The target is a DUF5063 domain-containing protein from Flavobacteriaceae.

Target sequence: MESFLQLIHQITKYGSEPVADPNKLVSLKKSLGDLYALYLNLNSNFDEQLYKEVQRLDYAEVYAYVKVNFPEFGWYRSSTISFKTDQDPELLEEDAIDDLTDLIIDLSEVAWRLKNTSLNDGLWYFNTLMKIHSEAHLINLIRYLKAFENQ

Starting minibinder: SEKLIAALEVLTAKTEYFVEQILEYMAGSEGKSEKIEEKGRRDAIIQLGLKLELFMDTAAAVIEKHEALEAAENKNN

Here is the predicted structure of the unmutated complex.
Amino acid sequence: MESFLQLIHQITKYGSEPVADPNKLVSLKKSLGDLYALYLNLNSNFDEQLYKEVQRLDYAEVYAYVKVNFPEFGWYRSSTISFKTDQDPELLEEDAIDDLTDLIIDLSEVAWRLKNTSLNDGLWYFNTLMKIHSEAHLINLIRYLKAFENQ
Amino acid sequence: SEKLIAALEVLTAKTEYFVEQILEYMAGSEGKSEKIEEKGRRDAIIQLGLKLELFMDTAAAVIEKHEALEAAENKNN
Repeated sequence: MESFLQLIHQITKYGSEPVADPNKLVSLKKSLGDLYALYLNLNSNFDEQLYKEVQRLDYAEVYAYVKVNFPEFGWYRSSTISFKTDQDPELLEEDAIDDLTDLIIDLSEVAWRLKNTSLNDGLWYFNTLMKIHSEAHLINLIRYLKAFENQ
Repeated sequence: SEKLIAALEVLTAKTEYFVEQILEYMAGSEGKSEKIEEKGRRDAIIQLGLKLELFMDTAAAVIEKHEALEAAENKNN
């Protein structure tokens, strides 16, 4: 649990404070990779207890901090994947600052639940938020960081 | 059983939370650009489908757990 909370903090800190690290892009990419590996290996059980409502972080505030920490991040285009032979992929517009912002908000909720509800509840919400929302942002952001690295 | 019903009521409440989050992703929020809001609306159908699948999978697991517990209890009687 402590190592999981530390990993979450290594990502969520970019949404709450200016971070003085000359290797922020390398550090972020490593943390995202470590998080994804943990997600893929995680087993969670549904917690049958109901807990207090969490208050999620404000999107505009987190977005502003991410922009301070990564002013080079921008919009990019991604392509959908078509598994039908007669359909063309679609181009979608994406925002790397939005990708990290959405991740930070979801992970901050997970951290709150790990501290304030139960281990099983926190892990179940992590698995659920990743599956329905965060995983797509994480994958897109890792791809963006690799492309950014190669430019 | 009463325990099974209570467990499914908790699952329903936690599912309603995620439906509210999906609706928030669709709706405009202060500070989000129009493009981010459009992206959220486009993604919402996919997110709702994934949430429904997860709800059904979780419900099945909860039902299995409680049926196994009841079967074990009946064996001991």

Every complex described here is a computed model, and the binding outcomes are predictions drawn from those models, not measurements.

## Trial 1: Position 35

The first substitution is K to E at binder position 35, where the lysine lies against target W75 and forms a salt bridge with E93. Introducing it is predicted to lower binding, so the starting design stays the reference, the best design so far. The glutamate finds no lasting partner, probably because an attraction to E93 has become a repulsion.

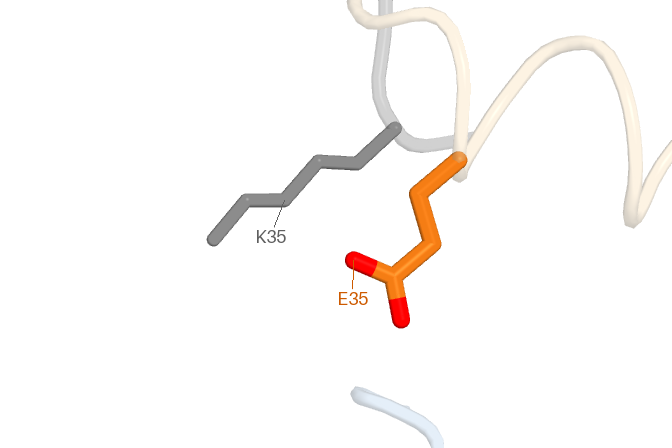
K to E at position 35, old side chain gray and new one orange; target residues, blue in other close-ups, are too distant to appear. Here and below, any dashes link polar atoms that lie close in one sampled model; only those that persist from model to model count as bonds in the text.

## Trial 2: Position 18

F to Y at position 18 alters a helix 1 ring nestled among target W124, Y125, T128, L129 and I132. The variant is predicted to be a far worse binder than the reference. It cannot be placed reliably on the target, but a plausible cause is the cost of burying a hydroxyl in this largely hydrophobic pocket.

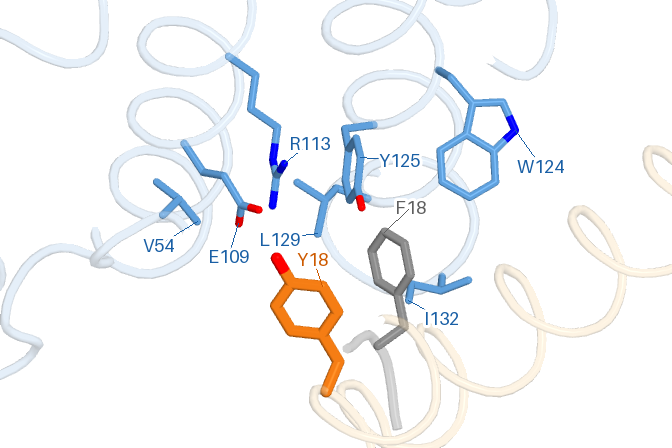
F to Y at position 18, overlaid on the reference pose, with target W124, Y125, L129 and I132.

## Trial 3: Positions 14 and 62

K to Y at position 14 comes with V to M at position 62. Binder K14 touches target F46, L50, W124 and Y125, hydrogen bonds to the backbone of D47 and Q49, and pairs with D121. Binder V62 only grazes target F46 and E48.

The double variant is predicted to underperform the reference badly, and it yields no trustworthy complex. Tyrosine cannot reproduce the lysine's charged network, which makes it the likelier culprit, though neither substitution is tested alone.

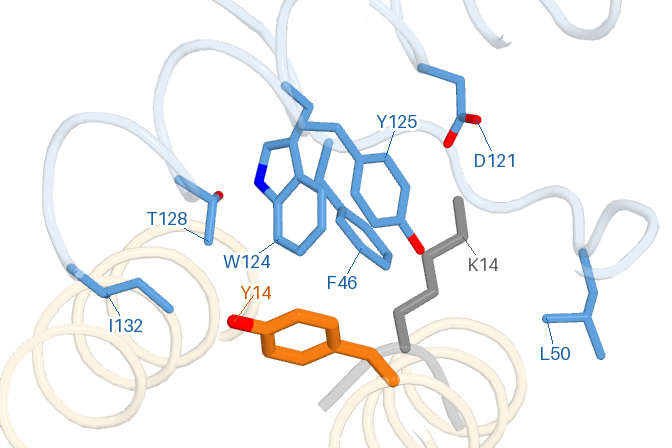
K to Y at position 14, overlaid on the reference pose, with target F46, L50, D121, W124 and Y125.

## Trial 4: Position 21

Q to E at position 21 replaces an amide that rests against target R56 and hydrogen bonds to it. This is expected to lower binding. Although a salt bridge looks possible, the glutamate keeps no steady contact, and binder Y17 and F18 lose some packing. Repulsion from acidic target residues such as E109 may contribute.

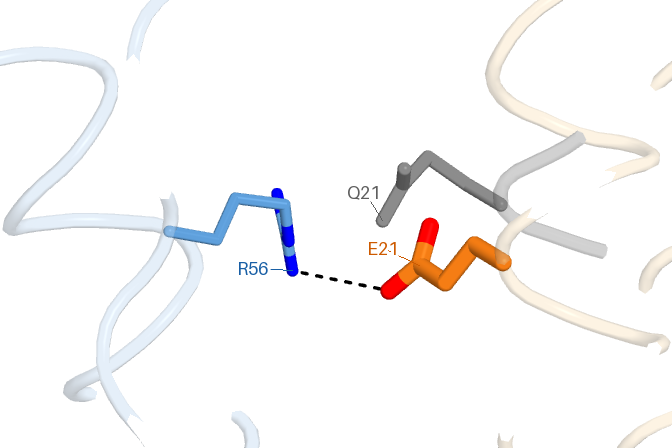
Q to E at position 21, with target R56.

## Trial 5: Positions 10 and 31

This trial combines V to Y at position 10 and G to L at position 31. The valine sits against target loop residues F46, E48, Q49 and L50, while the glycine brushes target Y59 and A60. The variant is modelled as a much worse binder than the reference, with no dependable pose. Tyrosine may crowd the target loop, or the binder's own loop may need glycine's flexibility.

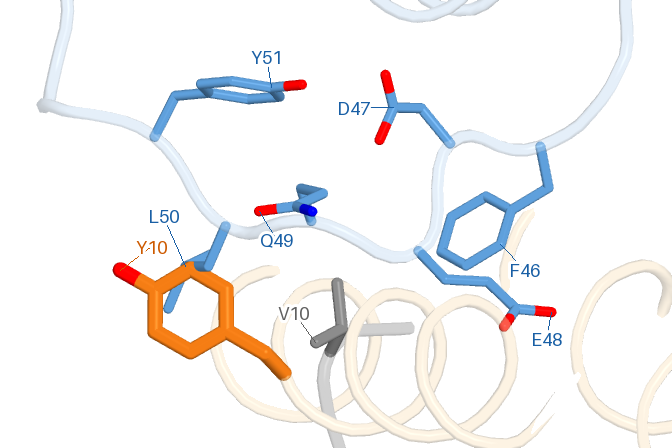
V to Y at position 10, overlaid on the reference pose, with target F46 through Y51.

## Trial 6: Position 33

S to F at position 33 enlarges a loop residue that hardly reaches target W75. The binder bearing it underperforms the reference in the prediction. The ring gains no stable contact, while binder I36 loses target D98 and binder R42 loses target L92, suggesting that the bulk shifts helix 2.

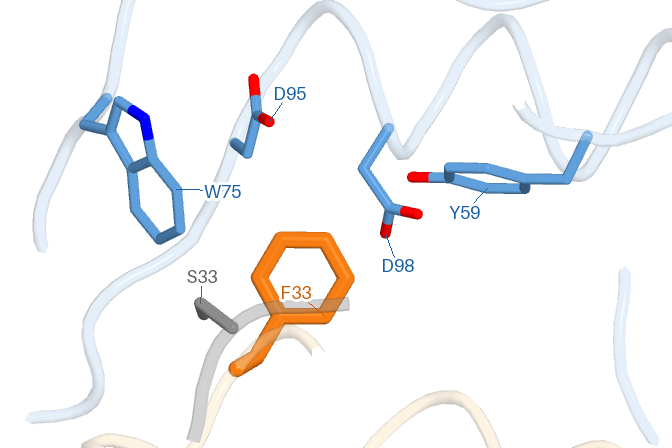
S to F at position 33, with target Y59, W75, D95 and D98.

## Trial 7: Position 18

F to V at position 18 removes the ring from the pocket formed by target W124, Y125, T128, L129 and I132. Predicted binding stays intact, and the reference is unchanged. Valine still reaches Y125, T128 and I132. New contacts may offset the lost packing: binder I22 meets target H133, and binder K32 pairs with target D98.

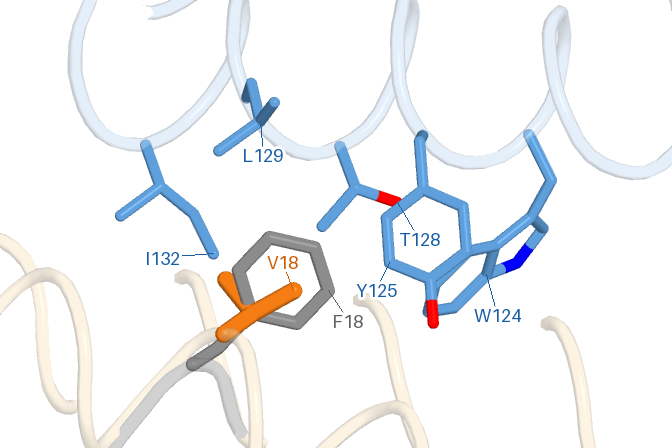
F to V at position 18, with target W124, Y125, T128, L129 and I132.

## Trial 8: Position 28

G to R at position 28 adds a side chain where helix 1 has no steady target contact. The variant is predicted to be a far better binder and becomes the reference.

The arginine lies against target Y59 and forms a salt bridge with D102, despite the like charge of R56 nearby. Binder Y17 and Y25 gain hydrogen bonds to target R56 and D106 respectively, although a few packing contacts elsewhere disappear. The gain probably comes from reaching an unused acidic site, and replacing glycine may also steady the helix.

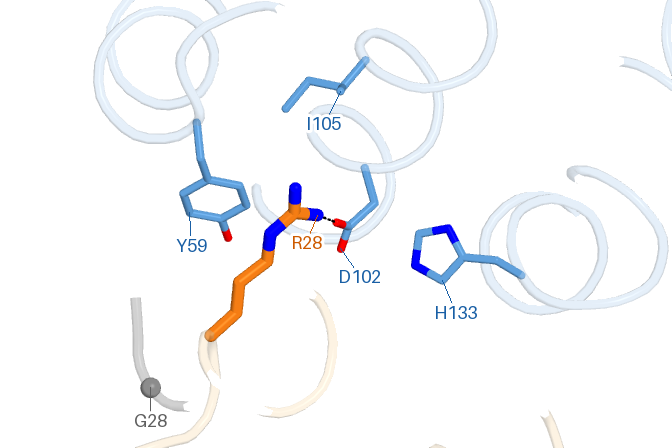
G to R at position 28, with target Y59, D102, I105 and H133.

## Trial 9: Positions 10 and 54

V to K at position 10 is paired with L to Q at position 54. The valine now touches target E48 and L50, and the leucine touches target K131. This binder is computed to underperform the reference. The lysine keeps only target L50, with no salt bridge to E48, while the glutamine hydrogen bonds to target T128. Both sites may prefer nonpolar side chains, but the effects cannot be separated.

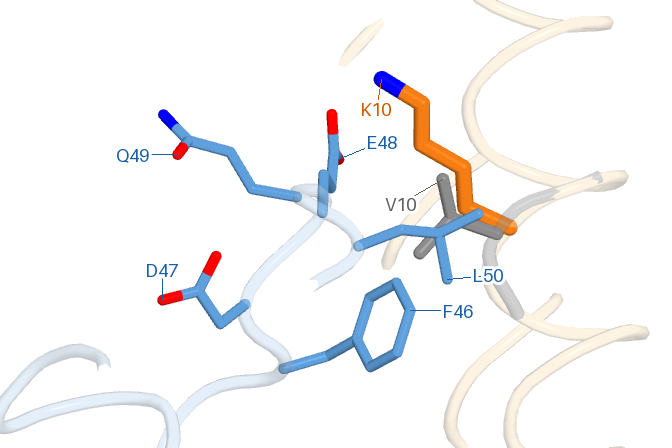
V to K at position 10, with target F46 through L50.

## Trial 10: Position 18

F to L at position 18 puts an aliphatic residue where the ring contacts target W124, Y125, T128, L129 and I132. The substitution is predicted to lower binding. Leucine retains all but I132, and binder Y17 loses its hydrogen bond to target R56. Size alone cannot explain this, since the smaller valine is tolerated in the earlier reference. Shape or the changed background may matter.

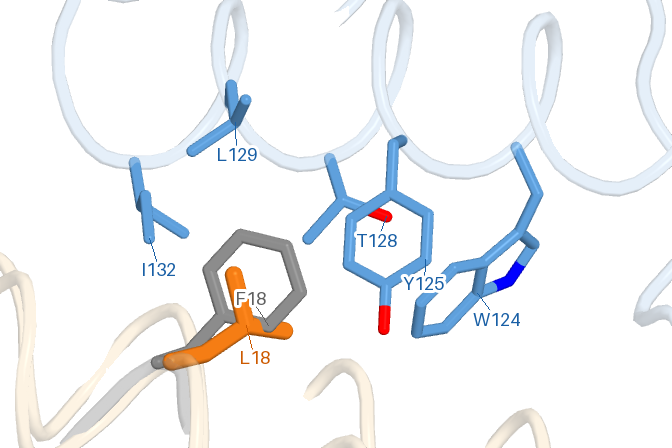
F to L at position 18, with target W124, Y125, T128, L129 and I132.

## Trial 11: Positions 51 and 54

K to L at position 51 and L to V at position 54 change helix 2 residues touching target T128 and K131 respectively. The variant is a better predicted binder than the reference, and both substitutions carry forward.

The valine fits against target W124, T128 and K131, while the new leucine only skims T128 and I132. Binder L11 gains target W124, and binder E53 forms a salt bridge with target K131, though some other contacts lapse. A smaller side chain and less positive charge near K131 may seat the helix better, but neither substitution can take the credit alone.

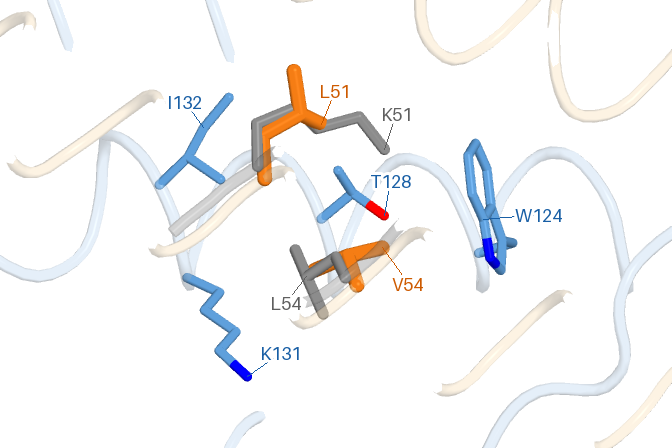
L to V at position 54 and K to L at position 51, with target W124, T128, K131 and I132.

## Trial 12: Position 50

L to Y at binder position 50 changes a residue resting on target K131 and I132. The variant is predicted to perform like the reference and is not kept. Tyrosine touches the same residues, suggesting room for a ring but little reward for one.

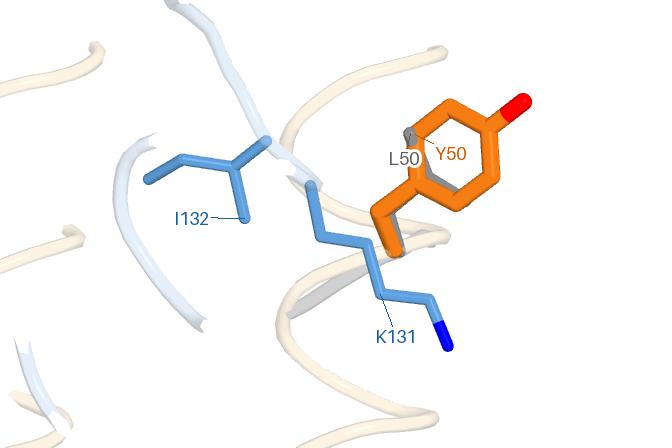
L to Y at position 50, with target K131 and I132.

## Trial 13: Position 25

Y to R at position 25 replaces a side chain that hydrogen bonds to target D106 and leans on H133. This is expected to leave binding intact, so the reference stands. Arginine keeps H133 but loses D106 and sits near the positive target R56. A new salt bridge from binder R28 to target D98 may compensate.

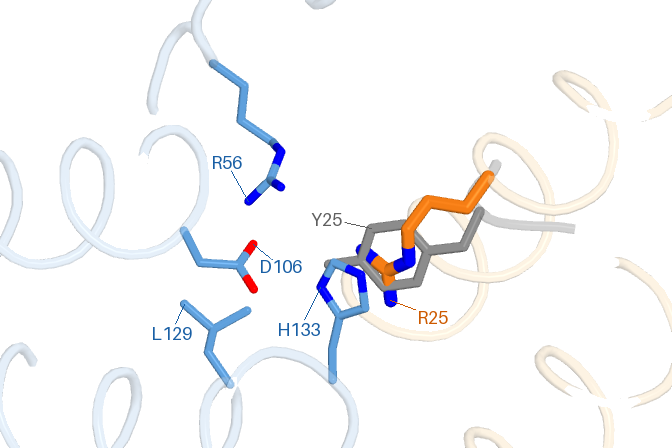
Y to R at position 25, with target R56, D106, L129 and H133.

## Trial 14: Position 10

V to A at position 10 trims a side chain touching target F46, E48 and L50. The variant is modelled as about as good a binder as the reference, which stays. Alanine contacts only target L50, so the valine's other contacts seem to add little.

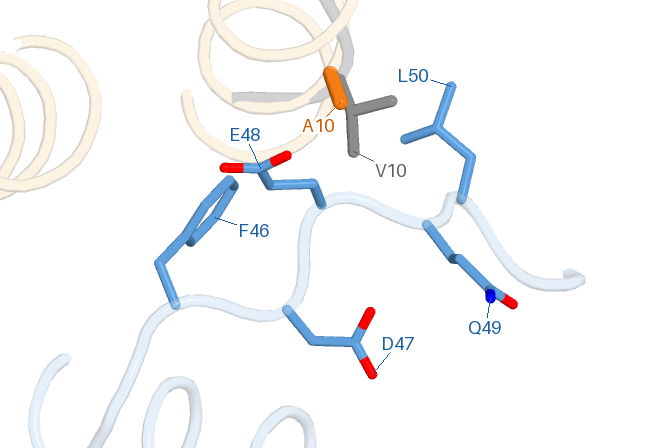
V to A at position 10, with target F46 through L50.

## Trial 15: Positions 35 and 39

K to E at position 35 returns alongside K to R at position 39. Binder K35 now merely grazes target L91, while binder K39 touches target L92 and pairs with E94. The variant matches the reference in predicted binding and is not adopted.

The glutamate has no steady partner, while arginine preserves both contacts and adds a hydrogen bond to the target E93 backbone. The charge reversal may cost less than in trial 1 because K35 has already lost its salt bridge, or the arginine may mask a penalty.

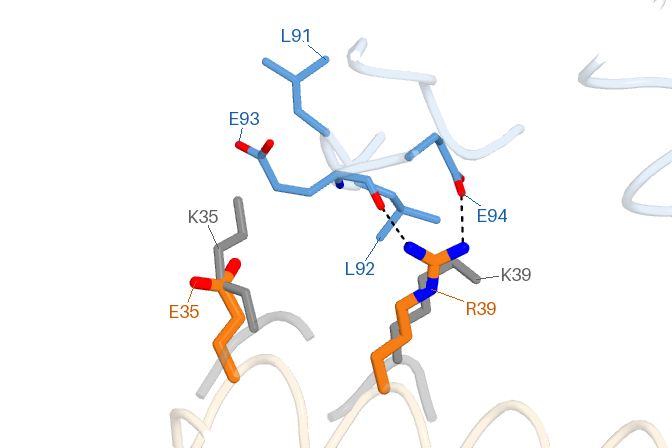
K to R at position 39 and K to E at position 35, with target L91 through E94.

## Trial 16: Positions 47 and 65

Q to R at position 47 accompanies K to N at position 65. The glutamine lightly touches target I132 and H133, and the lysine forms a salt bridge with target E48. Introducing both leaves predicted binding about the same, and neither is kept. Each new residue makes only glancing contact, so that salt bridge appears dispensable here.

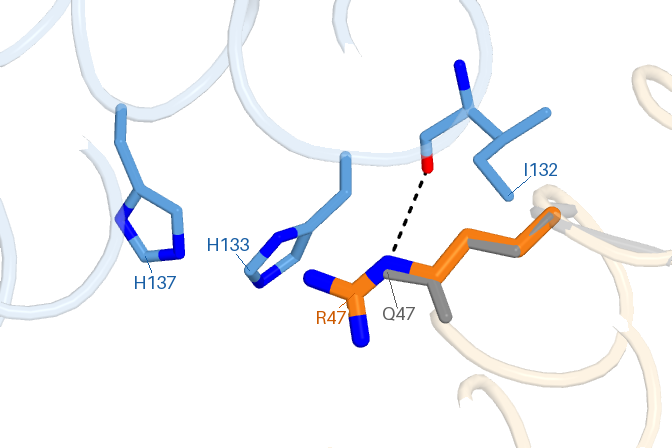
Q to R at position 47, with target I132, H133 and H137.

## The best design and what the target favors

The best design comes from trial 11 and is predicted to bind far better than the start. It carries G to R at position 28, K to L at position 51 and L to V at position 54.

Final sequence: SEKLIAALEVLTAKTEYFVEQILEYMARSEGKSEKIEEKGRRDAIIQLGLLLEVFMDTAAAVIEKHEALEAAENKNN

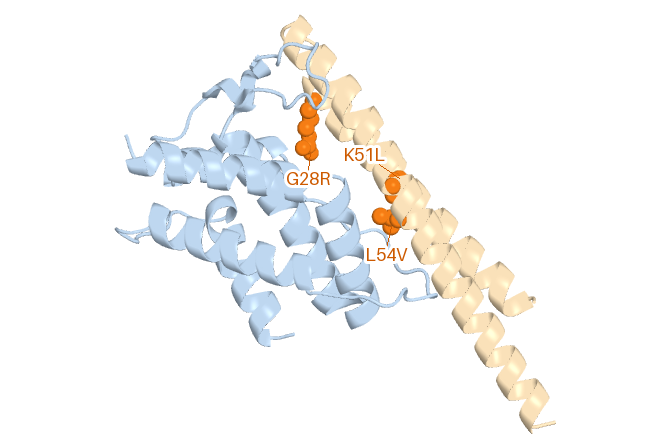
The final complex, target pale blue and binder pale orange, with side chains that differ from the start as orange spheres.

The predictions favor a binder that covers the target's largely hydrophobic patch from W124 to I132 and surrounds it with matched polar contacts. On helix 1, that means F18 in the pocket (valine is tolerated in the starting background), K14 paired with target D121, a neutral Q21 at target R56, and R28 reaching target Y59 and D102. On helix 2, they favor the nonpolar combination of L51 and V54, plus a positive residue at position 39 for target E94.

Binder positions 25, 47, 50 and 65 tolerate the alternatives tried, and position 10 does well with a small nonpolar residue. The models argue against tyrosine or leucine at 18, glutamate at 21, phenylalanine at 33, and reversing the charge at 35 while it pairs with target E93. Tyrosine at 14 and large residues at 10 also look risky, though that evidence comes only from paired substitutions.